# Fitting a nanobody to a helical patch of acylphosphatase

A surface that sets acidic side chains beside an aromatic ring and small helical residues poses a mixed chemical problem. Carboxylates need water or polar partners, whereas nonpolar surface favors close burial. This site on a Verrucomicrobiota acylphosphatase presented both demands to a nanobody.

Target sequence: MKAVQVFYEGRVQGVGFRYSVRQIAKGFNVTGWVRNLADGRVELQVSGEAEEVSAFLEGIRQSDLGSLIKKESENALATPPDSRCATGGGFGRDQSARQQ

Starting nanobody: QVQLVESGGGLVQAGGSLRLSCAASGRLPINNFMGWFRQAPGKEREFVAAIRLITGRPYYADSVKGRFTISRDNAKNTVYLQMNSLKPEDTAVYYCAARSGPPSGGMREEEVEYWGQGTQVTVSS

The predicted pose of the binder on its target:
């Protein structure tokens, strides 16, 4: 399992960025959420198998969103994100103890 | 709309090699899988190999592991199947196939969204 927090800077708010990330996530076995920050950045938190997380982040870069991103900053997370805690930006299944 | 076009089939003696190509026309989703199925006369179509385009991770049927290698050239929208140590039992029509969605251990026939027209591979003894 790999869990990361990613910050995106650029033309990333008001352009459907969050929606597009959630649509891209449907093609990967990942769980997390994406939200706008008050400082103009977008925050993504995502977890899954390491290969899946890496493929998902590359998928975002190779998509139409890639040209909107001026800077991408990645941090490791100790605890996987819970998609139910997102204010409308969640994707994938919940990471809570509930099995699927 | 996507079309898949196979090439490289033909007649080869047992122990020989062939390289199949499948070119995709049109745009495939970035999360797509491409691969190969084969069908011998009177038999059901069976999975041979697949590759996840964004990662390059291959998946093989047990019957071809160690003899066949799938690869990709993303710049040409093309996947290749290198078939070595061919046996008469490899004789079949080989179909290129594509699907979208997350990994599920390769590709199942019911998941395939696009099929090629097929190319004949004949392995003589």
């Amino acid at each position: 399992m790999k869990a990361v927090q990613v910050f995106y800077e650029g033309r990333v708010q008001g352009v459907g960025f969050r929606y597009s990330v959630r649509q891209i996530a449907k093609g990967f076995n990942v769980t997390g959420w994406v939200r706008n920050l008050a400082d103009g950045r977008v925050e993504l938190q995502v977890s899954g198998e390491a290969e899946e997380v890496s493929a998902f982040l590359e998928g975002i870069r190779q998509s139409d969103l890639g040209s909107l991103i001026k800077k991408e900053s990645e941090n490791a997370l100790a605890t996987p994100p819970d998609s139910r805690c997102a204010t409308g930006g969640g994707f994938g299944r919940d990471q809570s103890a509930r099995q699927q | 709309q996507v079309q898949l076009v196979e090439s490289g089939g033909g007649l080869v003696q047992a122990g020989g090699s062939l390289r199949l190509s499948c070119a995709a026309s049109g745009r495939l989703p970035i999360n797509n899988f491409m691969g190969w199925f084969r069908q011998a006369p009177g038999k059901e179509r069976e999975f041979v190999a697949a590759i996840r385009l964004i990662t390059g991770r291959p998946y093989y049927a047990d019957s071809v592991k160690g003899r066949f290698t799938i690869s990709r050239d993303n710049a040409k929208n093309t996947v290749y199947l290198q078939m070595n140590s061919l046996k008469p039992e490899d004789t079949a029509v080989y179909y290129c196939a594509a699907r979208s969605g997350p990994p599920s251990g390769g590709m199942r026939e019911e998941e395939v969204e696009y099929w090629g027209q097929g190319t004949q591979v004949t392995v003589s003894s």

All structures and binding changes here were computational predictions, not observations. Numbering runs sequentially along each chain rather than by an antibody scheme. Each variant was built from and compared with the template, the best design so far.

At the start, the binder's Ile30 lay against target Gly59, and its Asn31 against target Gly27 and Phe28. In CDR2, Arg52 and Arg57 formed salt bridges with target Glu52 and Glu51, respectively, while Ile54 met target Phe28 and Glu58. In CDR3, Pro102 covered target residues 27 to 29, and Pro103 touched target Glu52.

## N32I, R57I and P103N

With N32I, R57I and P103N, predicted association with the target improved. Binder residue 57 traded its salt bridge for packing against target Glu51, which gained a hydrogen bond from binder Tyr59. Binder Asn103 replaced proline's contact with target Glu52 with a backbone hydrogen bond to target Asn29. Binder residue 32 made no lasting contact in either form. No mutation could be credited alone, and all three entered the template.

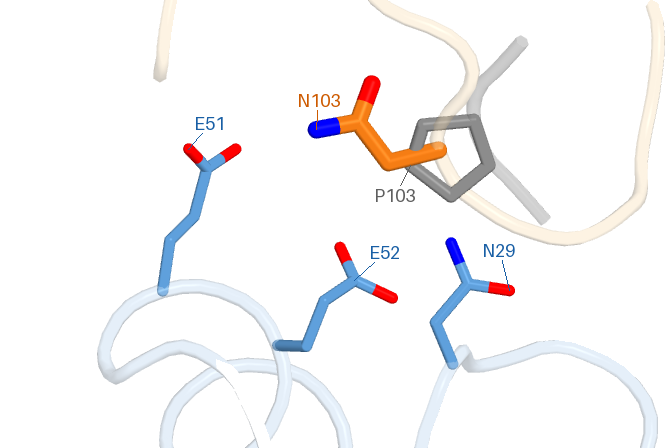
P103N near target Asn29, Glu51 and Glu52, with the old side chain gray, the new one orange and target residues blue. In every panel, a dashed line is a polar contact in that particular model; a bond that most other predictions lack is treated as absent in the text.

## T55G

Predicted binding with T55G held about level. Removing the side chain nearly abolished contact with target Ala55, and binder Tyr59 lost its hydrogen bond. Binder Ile54 reached target Phe28, however, and binder Asn103 bonded to target Glu52, perhaps compensating. The template kept Thr55.

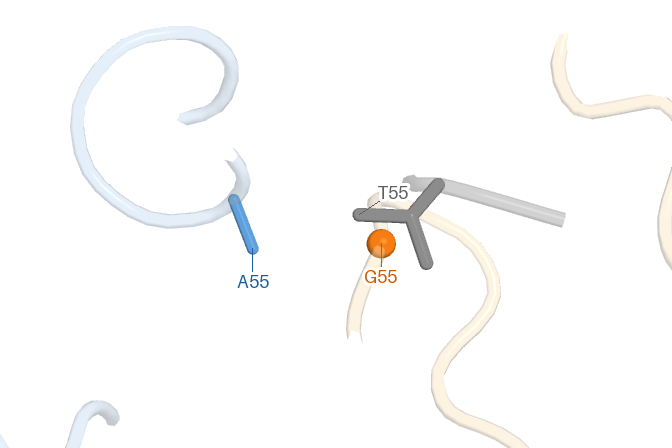
T55G beside target Ala55.

## I30S, R52K and P102N

According to the model, I30S, R52K and P102N likely diminished binding greatly. No reliable pose emerged. In the template, binder Ile30 had touched target Gly59 and Ser63, Arg52 had engaged target Phe28 and Glu52, and Pro102 had covered target Gly27 and Phe28. Lysine preserved the charge but not arginine's flat guanidinium group, while the other mutations removed nonpolar surface. Any could have mattered.

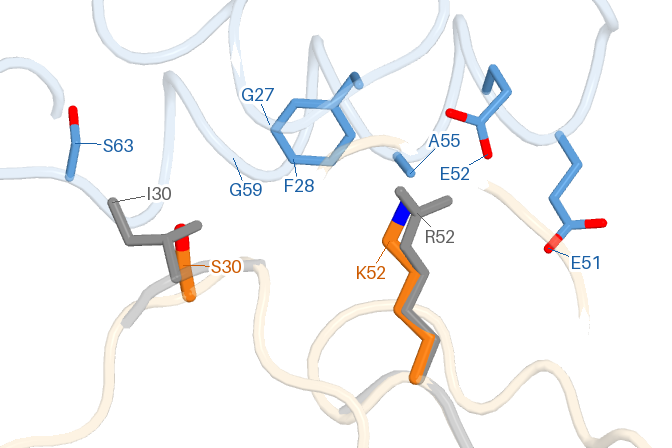
R52K and I30S overlaid on the template's pose, near target Phe28, Glu52, Gly59 and Ser63.

## N31D and S104T

In simulations, the N31D and S104T variant was predicted to bind less favorably than the template. Binder Asp31 stayed against target Phe28 but lost asparagine's hydrogen bond to the target's Gly27 backbone, consistent with a carboxylate's inability to donate one. Binder Arg52 also left that phenylalanine. Binder residue 104 had no persistent contact before or after, though an indirect effect remained possible. Neither mutation was kept here.

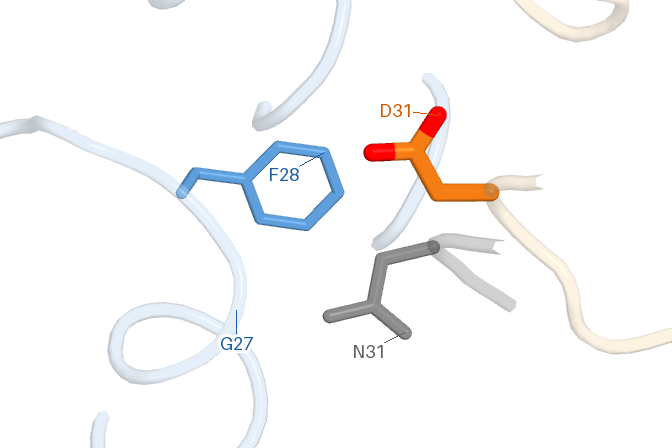
N31D beside target Gly27 and Phe28.

## Y59F, G101V and N103Q

For the Y59F, G101V and N103Q variant, computed affinity fell sharply, and the model could not place the binder with confidence. Phenylalanine lacked the hydroxyl with which binder Tyr59 had bonded to target Glu51. Valine added bulk where binder Gly101 had skimmed target Gly27, and glutamine lengthened the residue that had bonded to target Asn29. These effects could not be separated.

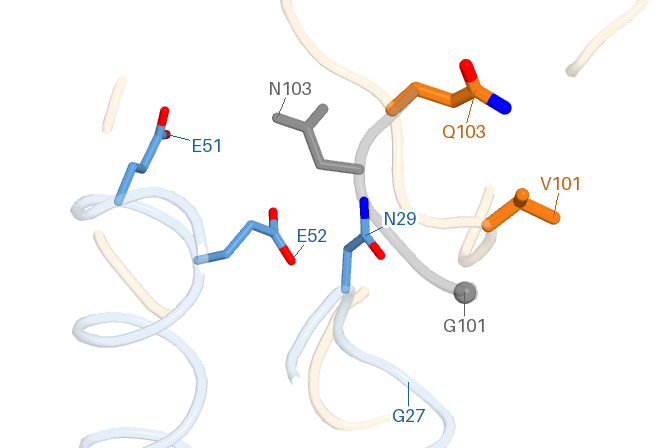
N103Q and G101V near target Gly27, Asn29, Glu51 and Glu52.

## R52G, Y59W and G101E

The R52G, Y59W and G101E variant was predicted to bind far less strongly, and its placement was uncertain. It removed the arginine that paired with target Glu52, replaced the tyrosine bonded to target Glu51, and introduced a charge near target Gly27. Losing a cation while adding an anion plausibly suited this acidic site poorly.

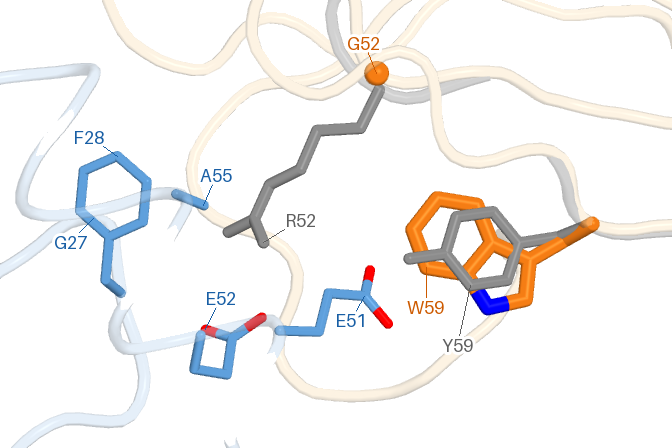
R52G and Y59W overlaid on the template's pose, near target Phe28, Glu51 and Glu52.

## N31D and T55G

With N31D and T55G together, modelled association improved greatly. Binder Asp31 lay against target Gly27 and Phe28 without the former hydrogen bond, and binder Gly55 only grazed target Ala55. Elsewhere, binder Ile30 and Asn74 reached target Gln62, and Ile54 met target Phe28, although Tyr59 lost its bond to target Glu51.

Since T55G alone had been neutral, Asp31 evidently helped alongside Gly55. Perhaps the smaller residue let the loops settle differently, or perhaps S104T had masked an earlier benefit. Both mutations joined the template.

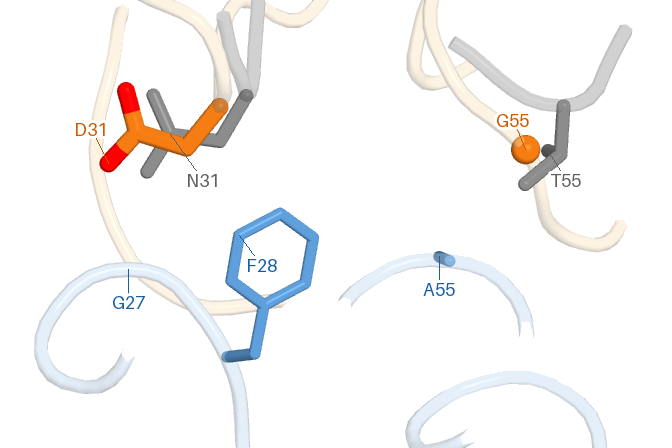
N31D and T55G near target Gly27, Phe28 and Ala55.

## R52M

Predicted binding with R52M worsened greatly, leaving no dependable pose. Binder Arg52 had rested against target Phe28 and Ala55 while pairing with target Glu52. Methionine offered a long nonpolar chain but no salt bridge, suggesting that packing alone was insufficient.

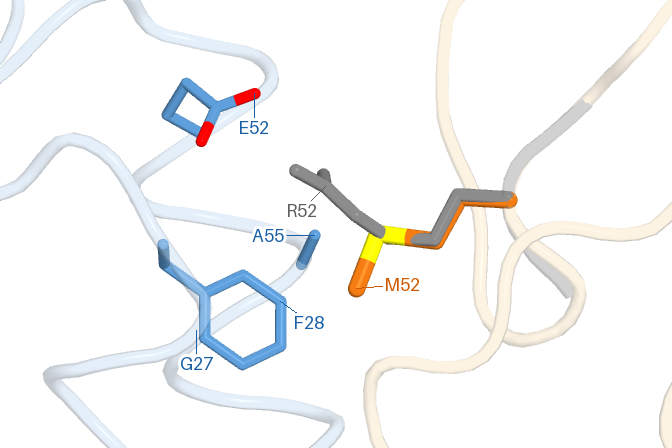
R52M overlaid on the template's pose, near target Phe28, Glu52 and Ala55.

## G56K and G101E

The model indicated that G56K and G101E likely weakened binding severely, and it settled on no clear arrangement. The binder's two glycines had only brushed target Glu51 and Gly27, respectively. Lysine might have complemented that glutamate, but either new side chain could have crowded the interface or restricted a loop's backbone.

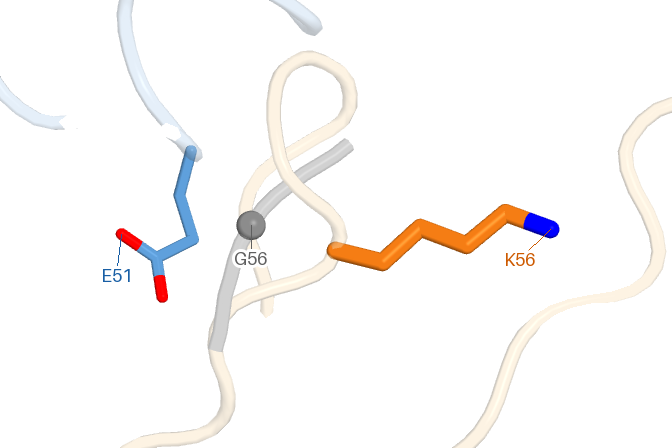
G56K overlaid on the template's pose, beside target Glu51.

## R52D

In simulations, the R52D variant was predicted to bind far less favorably and could not be positioned reliably. Aspartate put a short, negative side chain where arginine had paired with target Glu52. Repulsion may have added to the loss of the salt bridge and the contact with target Phe28.

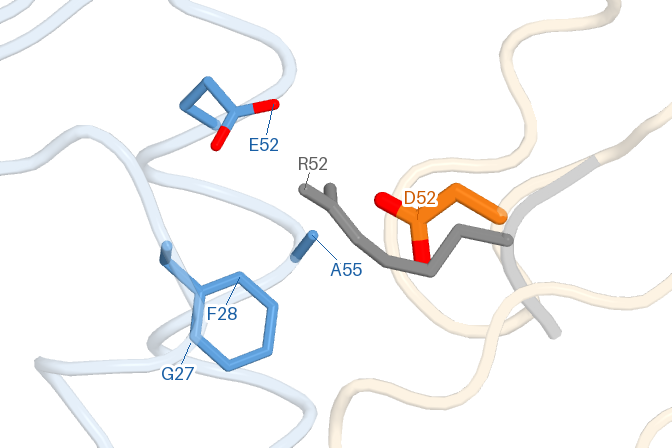
R52D overlaid on the template's pose, near target Phe28 and Glu52.

## D31N, G55L and N103S

For the D31N, G55L and N103S variant, predicted affinity fell. Binder Asn31 regained its bond to target Gly27, and Leu55 touched target Ser54 and Ala55. Binder Ser103 made a backbone hydrogen bond with target Glu52, but the link to target Asn29 vanished. Binder Arg52 gained a salt bridge to target Glu51, yet both it and Ile54 left target Phe28. The added polar contacts apparently did not repay the losses.

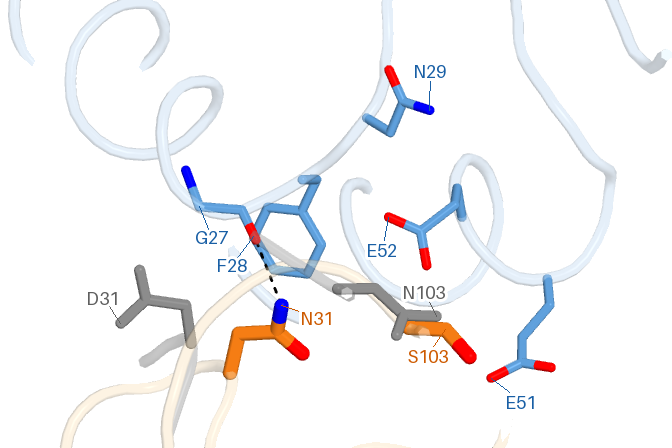
D31N and N103S near target Gly27, Phe28, Asn29 and Glu52.

## P58T

The P58T variant was predicted to bind more strongly than the template. Neither residue made lasting contact with the target, and binder Arg52 and Asn74 lost their contacts with target Ala55 and Gln62, respectively. The contacts therefore did not explain the gain, though replacing proline may have relaxed the backbone beside CDR2. Thr58 was carried forward.

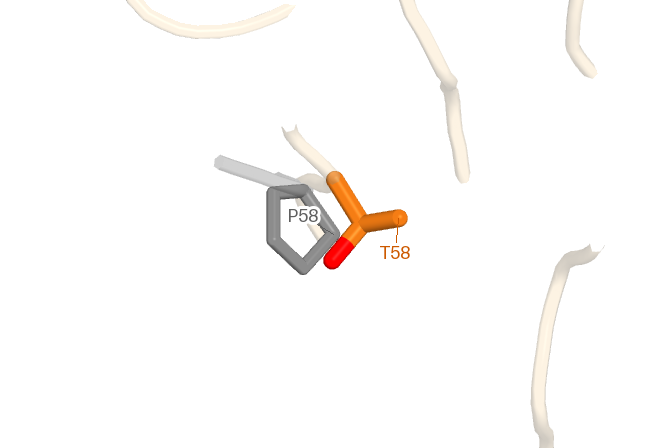
P58T, with no target residue close enough to be drawn.

## I54L

With I54L, modelled association deteriorated greatly, and the pose became uncertain. Binder Ile54 had fitted along the target helix at Ala55, Glu58, Gly59 and Gln62. Leucine is equally large and similarly hydrophobic but branches farther from the backbone, so shape probably mattered here.

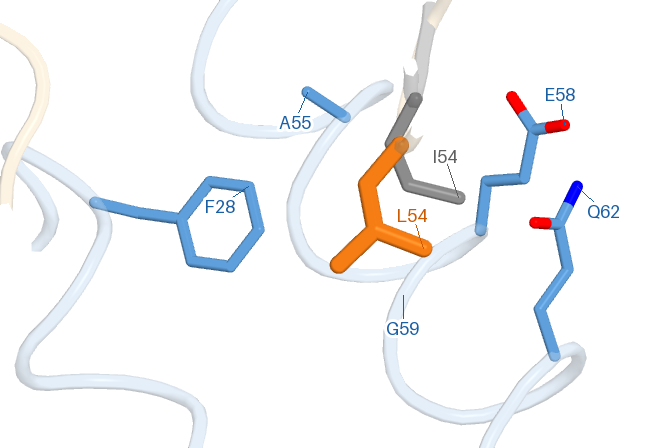
I54L near target Phe28, Ala55, Glu58, Gly59 and Gln62.

## D31S, G55R and P102I

Computed binding with D31S, G55R and P102I worsened greatly, and no convincing complex formed. Serine shortened the binder residue lying against target Gly27 and Phe28, arginine added bulk near target Glu51, and isoleucine replaced the rigid ring resting on target Gly27. The responsible change could not be identified.

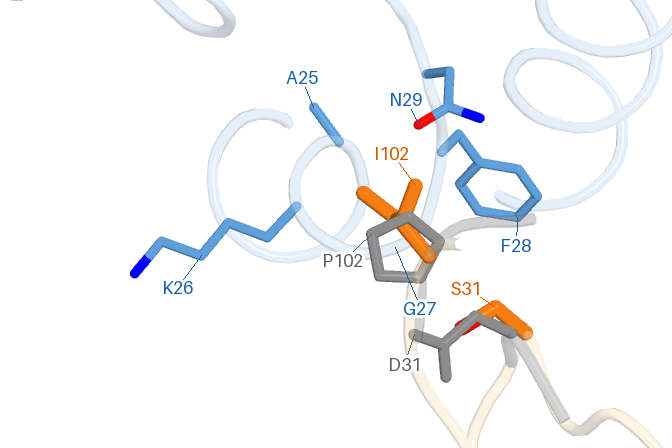
P102I and D31S overlaid on the template's pose, near target Lys26, Gly27 and Phe28.

## D31N, G55T and I57R

According to the model, D31N, G55T and I57R, all returns to starting residues, likely diminished binding greatly. Binder Asn31 still met target Gly27 and Phe28, Thr55 touched target Ala55, and Arg57 restored its salt bridge to target Glu51. However, binder Ile30 lost target Ile24 and Gln62, and Ile54 lost target Ala55. Packing along the helices may have been worth more than the recovered ion pair.

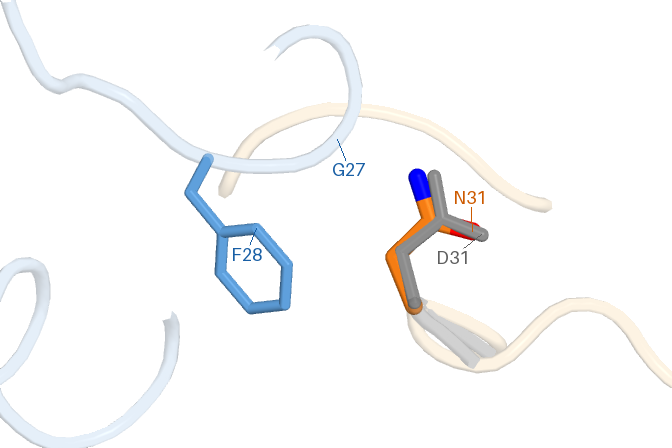
D31N beside target Gly27 and Phe28.

## G101Y

In simulations, the G101Y variant was predicted to bind far less favorably, with no trustworthy pose. Binder Gly101 had made only glancing contact with target Gly27. Every variant replacing it had fared badly, and this isolated mutation suggested a need for little bulk or for glycine's backbone freedom.

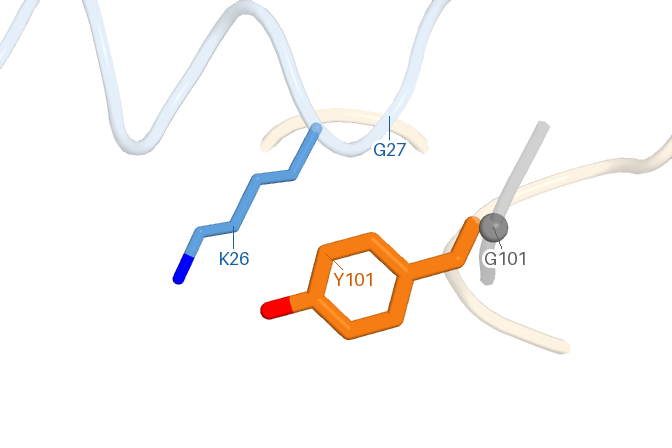
G101Y overlaid on the template's pose, near target Lys26 and Gly27.

## R52H

For the R52H variant, predicted affinity fell steeply, and the binder's position was unresolved. Histidine is shorter than arginine and mostly uncharged at neutral pH, so it probably could not both cover target Phe28 and pair with target Glu52.

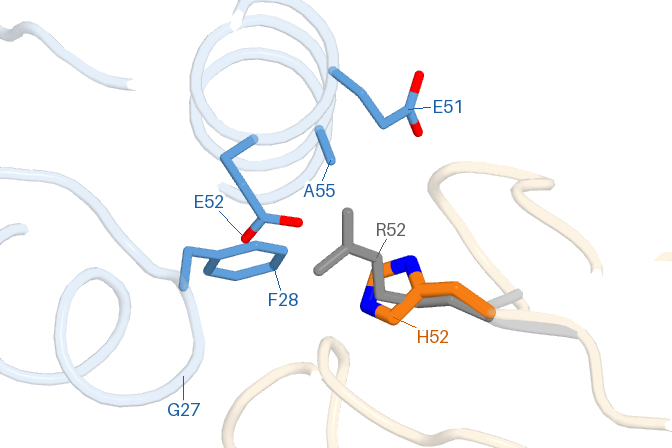
R52H overlaid on the template's pose, near target Phe28 and Glu52.

## What this target wants from a binder

The best design carried N31D, N32I, T55G, R57I, P58T and P103N. It was predicted to bind far better than the starting nanobody, with a confidently modelled interface.

Final nanobody: QVQLVESGGGLVQAGGSLRLSCAASGRLPIDIFMGWFRQAPGKEREFVAAIRLIGGITYYADSVKGRFTISRDNAKNTVYLQMNSLKPEDTAVYYCAARSGPNSGGMREEEVEYWGQGTQVTVSS

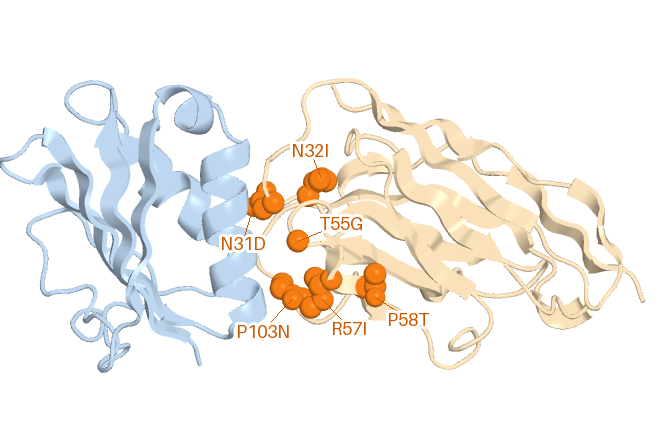
The whole final complex, with the target pale blue, the binder pale orange and side chains differing from the start as orange spheres.

The predictions most clearly favored three binder residues: Arg52, to cover target Phe28 and pair with target Glu52; β-branched Ile54, to fit the target helix from Ala55 to Gln62; and Gly101, to pass close to target Gly27. They also favored Asp31 combined with Gly55, and threonine over proline at binder position 58.

Other preferences were less certain, having been tested only in combination. Nonpolar Ile30 lay against target Ile24, Gly59 and Gln62, Ile57 against target Glu51, and Pro102 against target Gly27, while polar Asn103 hydrogen-bonded to target Asn29 and Glu52.

The predictions argued against replacing binder Arg52, reshaping Ile54, adding bulk at position 101, or gaining salt bridges to target Glu51 at the expense of close packing.